Student: The target is the cellobiose-specific IIA component of a PTS system from Erysipelotrichaceae: MNEVDLTQKIEQRLLMIVAHAGDANAKVFDAIDEYESGDTERAYAILDEAQKELLIAHRSQYELMNEEAQGEEIVPSILMIHAMDICMNAANSIQYTKRLIALLETKK

The starting binder is a nanobody: EVQLVESGGGLVQPGRSLTLSCAASGFTVRDYVMGWYRQAPGKQRELVAAILKDITYYADSVKGRFTISRDNAKNSIYLQMNSLRPEDTALYYCAALDPRTGRLYWGQGTQVTVSS

This is the structural model for those sequences.
Amino acid sequence: MNEVDLTQKIEQRLLMIVAHAGDANAKVFDAIDEYESGDTERAYAILDEAQKELLIAHRSQYELMNEEAQGEEIVPSILMIHAMDICMNAANSIQYTKRLIALLETKK
Amino acid sequence: EVQLVESGGGLVQPGRSLTLSCAASGFTVRDYVMGWYRQAPGKQRELVAAILKDITYYADSVKGRFTISRDNAKNSIYLQMNSLRPEDTALYYCAALDPRTGRLYWGQGTQVTVSS
């Protein structure tokens, strides 16, 4: 595989990671909307789906880390930095929203 | 105001082709991660294809059959769907991800039904 083909495959995987993590974060906002409308069960279900989608992104990150550990030269890029940031943001959003909903339900 | 308007959905027979269009306003499609997602009845929304600059991604289930493209002059993206199967039946959404904030915007969706 030549250098151009390898770079394109890495960038395609980063694009996939970004798209899945972005959708996971969008689901967090959908869950908040459902909670505001009074449907707590639906809100938790959506957060579970967000977690499942984020797992797809995490598996792709793990595959990249394995390739680097096996001697593949992976040069950091702006797209790679954005992919990691968006994944971290989605993960934090899911965890904080789950905790916040649980806290609000306890205070009822 | 970010807006995305999908069009081109319909009822088609298996093996036929269909082209979806998404017209964007309020941002430049060149600068965003653009994508197509789909949701079949009773299923989770899934990523179908995405594009940023010249980089494209396709889900395994559509690779080789679907092609995403971007027209910067029309501020639009497209999804060319060839060799359609009943399993491709879904509501198809255009999406735009702002890479600065990670926020994802959605269109209203366009229905694609593949049936005999």

Where do they meet?

Tutor: On a helical surface of the target. Numbering runs sequentially along each chain, without an antibody scheme. The binder's Val33 in CDR1 and Ala50, Ile55 and Tyr57 in CDR2 surround target Leu15. In CDR3, Leu97 meets target Val18, and Leu104 lies over target Gly22, Asp23 and Ala26. Framework residues join in, including Arg45, which forms a salt bridge with target Asp23. All structures and outcomes here are computed predictions, with no laboratory measurement behind them.

Student: Should I expect T56V to leave binding intact, or change it?

Tutor: Leave it intact, by prediction. In CDR2, Thr56 makes a backbone hydrogen bond with target Gln12. Valine, similar in shape but without the hydroxyl, only grazes target Gln12 and Leu15, so that bond seems dispensable. The starting design stays.

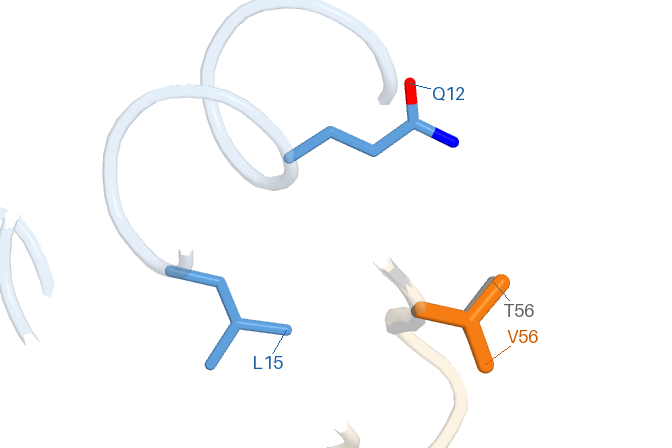
T56V beside target Gln12 and Leu15, with the old side chain gray, the new one orange and target residues blue. These views use one predicted model apiece and draw its polar contacts as dashes; the text goes by what most predictions agree on, which may be fewer bonds.

Student: Does A50Y disrupt the binder's association with the target?

Tutor: Yes, predicted association is disrupted. Binder Ala50 rests against target Leu15, and the tyrosine mutant cannot be placed reliably. I infer that there is too little room for a ring, and alanine stays.

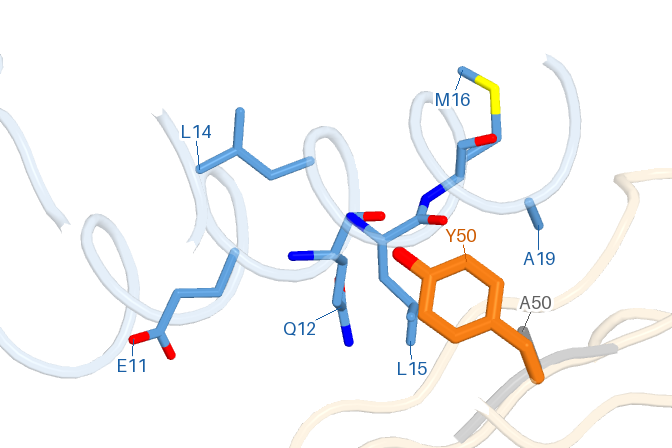
A50Y laid onto the earlier design's pose, near target Leu15, Met16 and Ala19.

Student: Does Y57M/L97Y represent an improvement in binding?

Tutor: No, a predicted regression, so it is dropped. Binder Tyr57 covers target Leu15 and Met16, while Leu97 meets target Val18. The mutant trades away one ring and adds another, but its placement is uncertain, and neither substitution can be blamed alone.

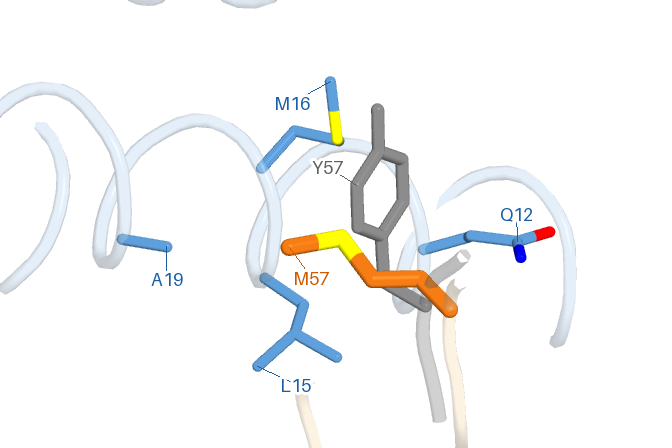
Y57M with target Gln12, Leu15, Met16 and Ala19.

Student: What is the expected outcome of T56Y/L97F?

Tutor: Probably diminished binding. Aromatic rings replace smaller side chains beside target Gln12 and Val18. Crowding at either place is plausible, but there is no dependable structure to check it against. Neither substitution is kept.

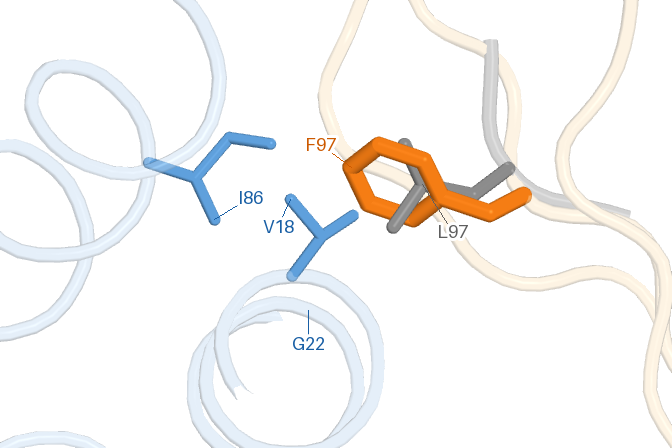
L97F with target Val18, Gly22 and Ile86.

Student: Would I51W/T56N leave binding intact, or change it?

Tutor: Change it for the worse, in the prediction. Binder Ile51 only brushes target Leu15, so tryptophan there might disturb the nanobody's own packing. Asparagine also alters the position beside target Gln12. The new contacts are unresolved, leaving the cause open, and the start remains the best design so far.

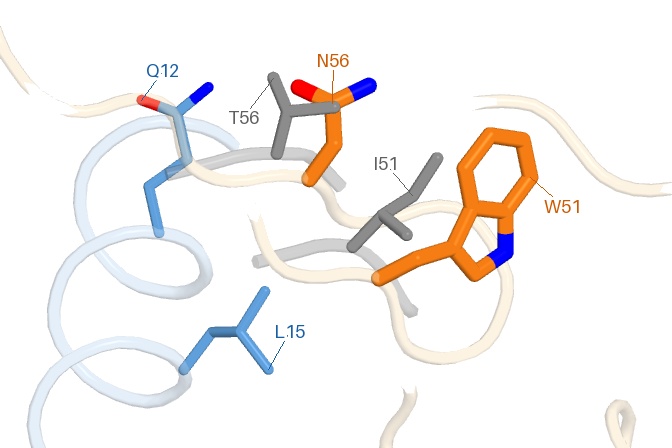
I51W/T56N with target Gln12 and Leu15.

Student: Does T56I/G102Q disrupt the association?

Tutor: No, predicted association is promoted. In CDR3, Gly102 hardly reaches target Gly22, Asn25 and Ile86, whereas glutamine supplies a side chain that lies against Ile86. Binder Ile56 gives up the backbone bond to target Gln12, and Leu97 loses its contact with target Val18. Glutamine's reach is a tempting explanation, but the pair shares the credit, and both are carried forward.

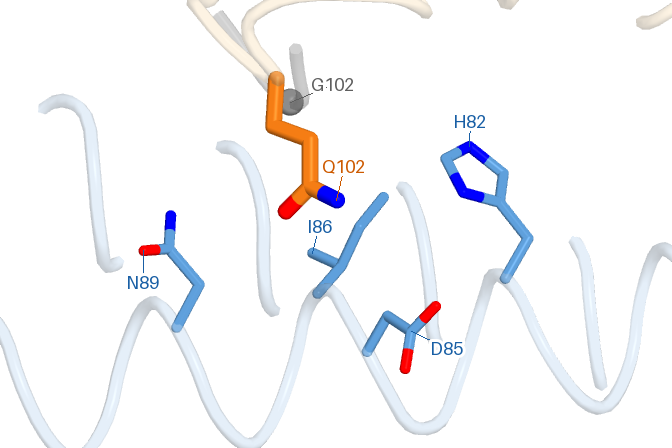
G102Q with target His82, Asp85, Ile86 and Asn89.

Student: On that background, is I55K an improvement?

Tutor: No, a large predicted regression. Binder Ile55 sits against target Glu11 and Leu15. Lysine might look like a partner for the glutamate, yet the mutant has no convincing docked arrangement. Branched, nonpolar packing probably matters more here than a possible charge pair, so isoleucine stays.

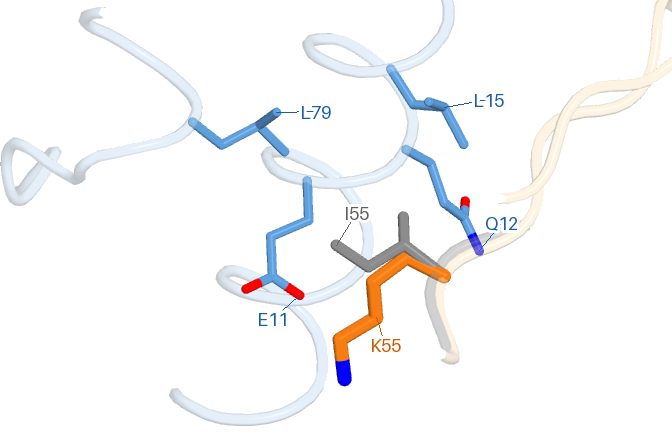
I55K laid onto the earlier design's pose, near target Glu11, Gln12, Leu15 and Leu79.

Student: What should I expect from V33L?

Tutor: Probably diminished binding, so valine stays. Both side chains contact target Leu15 and Val18. Elsewhere, binder Leu52 gains contact with target Leu15, and backbone bonds form to target Gln12 and Asn25. However, Arg45 loses a salt bridge to target Asp30, and Leu104 leaves target Ala26. The longer side chain may shift how the binder sits, at a net cost.

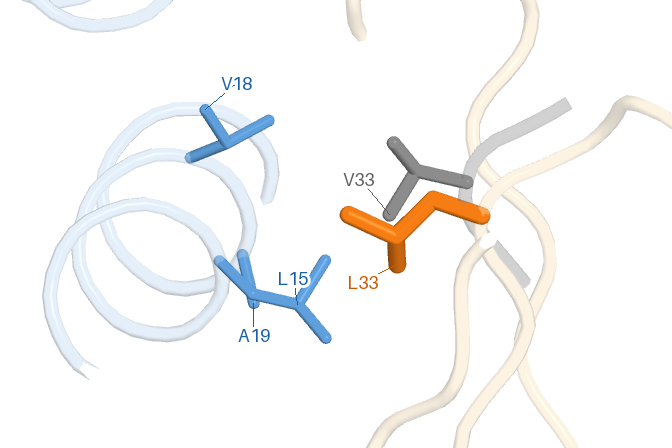
V33L with target Leu15, Val18 and Ala19.

Student: Should A50W leave binding intact, or change it?

Tutor: Change it, with predicted binding far worse. Tryptophan replaces the methyl group facing target Leu15, and no trustworthy complex emerges. Together with the tyrosine result, this suggests a tight space that needs a small residue. Ala50 is retained.

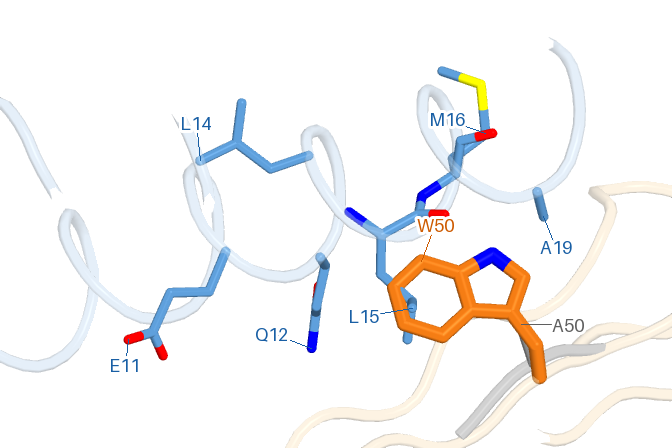
A50W laid onto the earlier design's pose, near target Leu15, Met16 and Ala19.

Student: Does V33I/Y57L disrupt the association?

Tutor: Yes, severely, according to the prediction, and it is set aside. In the best design so far, Val33 touches target Leu15 and Val18, and Tyr57 touches target Met16. Enlarging one while removing the other's ring may spoil the fit, but the geometry is uncertain and their effects cannot be separated.

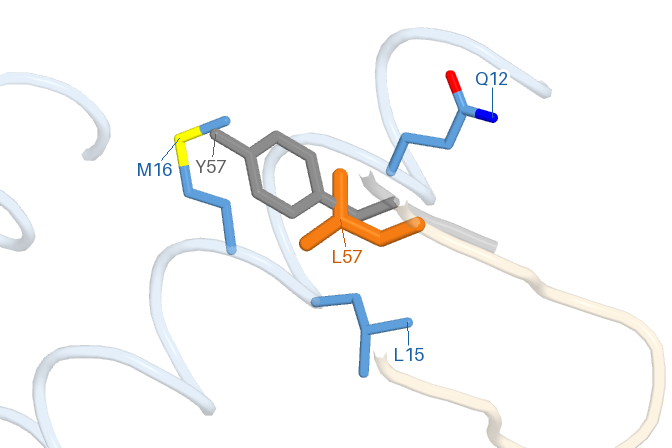
Y57L with target Gln12, Leu15 and Met16.

Student: Does Q102E improve binding?

Tutor: No; predicted binding is neither better nor worse. Glutamate keeps glutamine's contact with target Ile86, and adds packing with target His82, a backbone bond to Asn25 and a hydrogen bond to Asn89. The extra contacts bring no clear gain, perhaps because partly burying a charge is costly. Gln102 stays.

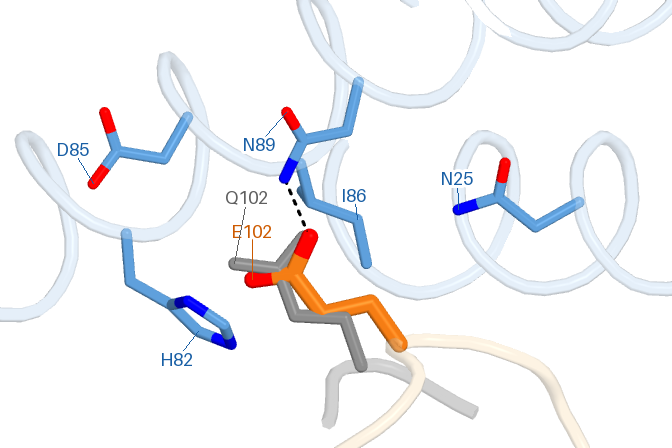
Q102E with target Asn25, His82, Asp85, Ile86 and Asn89.

Student: What is the expected outcome of Y57R?

Tutor: Probably greatly diminished binding. The binder's tyrosine lies against target Met16, and with arginine the binding arrangement becomes doubtful. This substitution isolates position 57, and suggests that a flexible, charged side chain is a poor stand-in for a ring on this nonpolar patch. Tyrosine is kept.

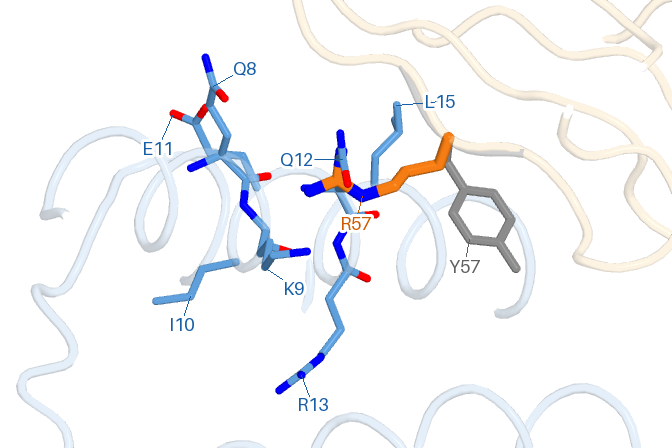
Y57R laid onto the earlier design's pose, near target Gln8, Glu11, Gln12 and Leu15.

Student: Should I expect P99L to leave binding intact, or change it?

Tutor: Change it for the better, as modelled. In CDR3, Pro99 only skims target His82. Leucine reaches target Val18 and His82 and makes a backbone hydrogen bond to the histidine. Replacing proline frees the backbone as well as adding nonpolar reach, and either could help. Binder Leu97 regains target Val18, although Arg45 loses its bridge to target Asp30 and Trp106 its contact with target Ala26. P99L is carried forward.

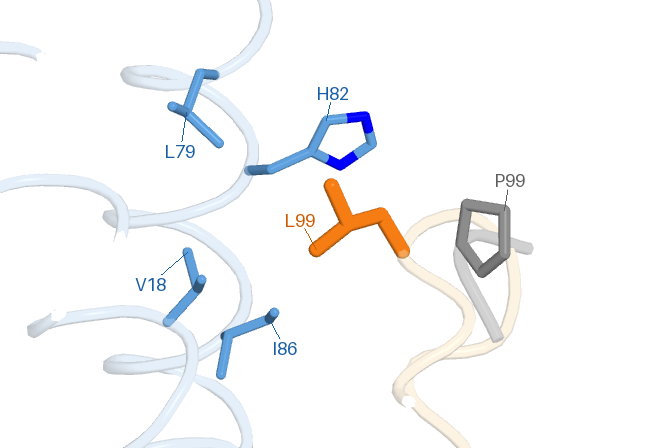
P99L with target Val18, Leu79, His82 and Ile86.

Student: Does L104M disrupt the association?

Tutor: No, computed association is promoted. Binder Leu104 lies against target Asp23 and Ala26, while methionine covers Gly22 and Ala26. An unbranched, flexible chain may better follow the shallow surface these small residues leave. Binder Arg45 recovers target Asp30 and Trp106 recovers target Ala26, while Val33 loses target Val18. This becomes the best design so far.

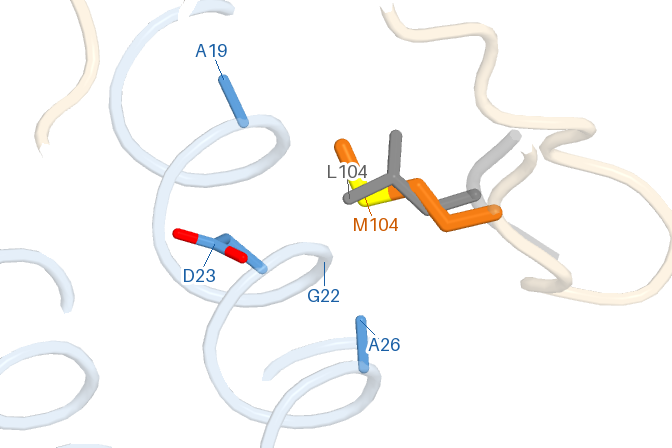
L104M with target Ala19, Gly22, Asp23 and Ala26.

Student: Is the L52Y mutant an improvement?

Tutor: No; predicted binding is about the same. In CDR2, Leu52 makes only glancing contact with target Leu15 and Leu79. Tyrosine settles against both, and binder Val33 regains target Val18. The contacts do not explain why this brings no benefit. Leucine stays.

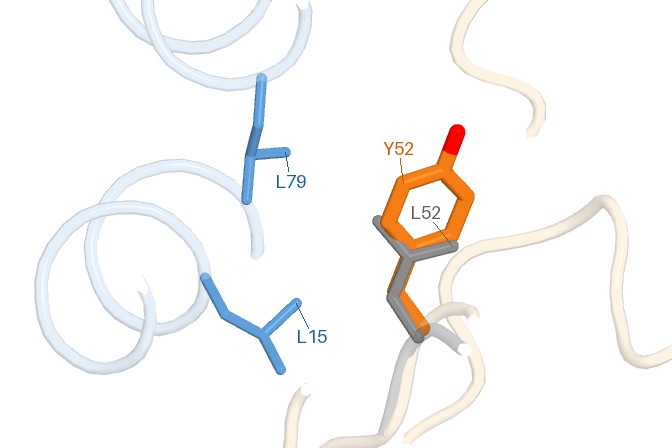
L52Y with target Leu15 and Leu79.

Student: What binding outcome is expected for L97V?

Tutor: Probably diminished binding. Binder Leu97 spans target Val18 and Ile86, but the shorter valine reaches only Val18. Binder Tyr57 also loses target Leu15, although Val33 gains target Val18. Leucine's length seems to suit this gap, and it is retained.

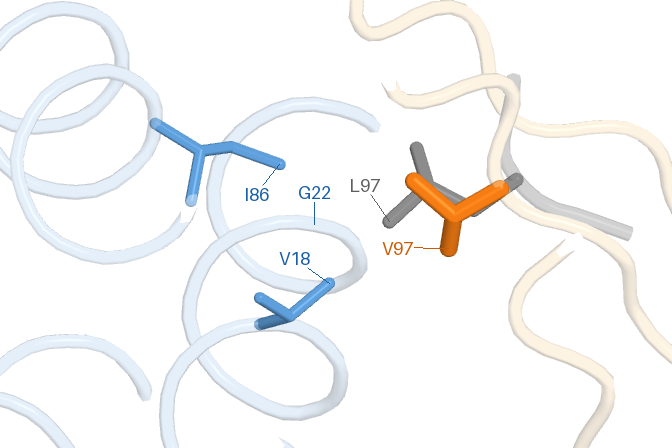
L97V with target Val18, Gly22 and Ile86.

Student: Which design ranks best overall?

Tutor: The T56I/P99L/G102Q/L104M mutant, which has a confidently modelled interface and is predicted to bind far better than the start: EVQLVESGGGLVQPGRSLTLSCAASGFTVRDYVMGWYRQAPGKQRELVAAILKDIIYYADSVKGRFTISRDNAKNSIYLQMNSLRPEDTALYYCAALDLRTQRMYWGQGTQVTVSS

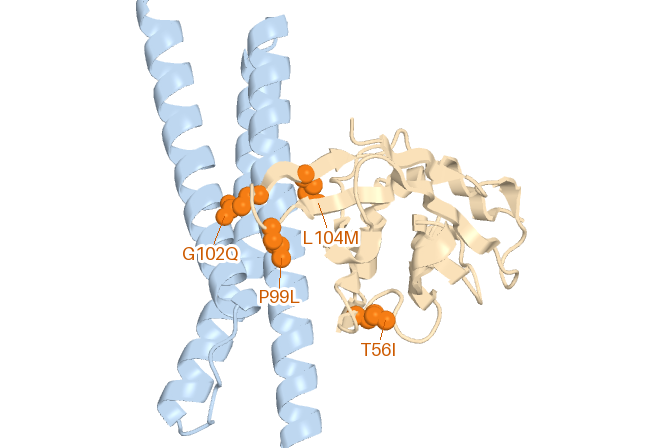
The whole final complex, with the target pale blue, the binder pale orange and side chains that differ from the start as orange spheres.

Student: What does this target want from a binder?

Tutor: The predictions favor closely fitted, mostly nonpolar packing around target Leu15 and Met16. On the binder, that means a small Ala50, a compact Val33, a branched Ile55 and an aromatic Tyr57. In CDR3, they favor Leu97 spanning target Val18 and Ile86, Leu99 against target His82, and a flexible Met104 over target Gly22 and Ala26. Glutamine and glutamate serve about equally at binder position 102, beside target Ile86 and Asn89.

The framework's contributions are untested by substitution, but Tyr37, Leu47 and Trp106 line the target helix from Ala19 to Ala26, Gln44 meets target Glu49, and Arg45 pairs with target Asp23 and Asp30.

The predictions tolerate valine at binder position 56 and tyrosine at 52. They disfavor large rings at 50, lysine at 55, arginine at 57, leucine at 33 and shortening Leu97 to valine. Rings at 97 are also suspect, though they appear only alongside other substitutions.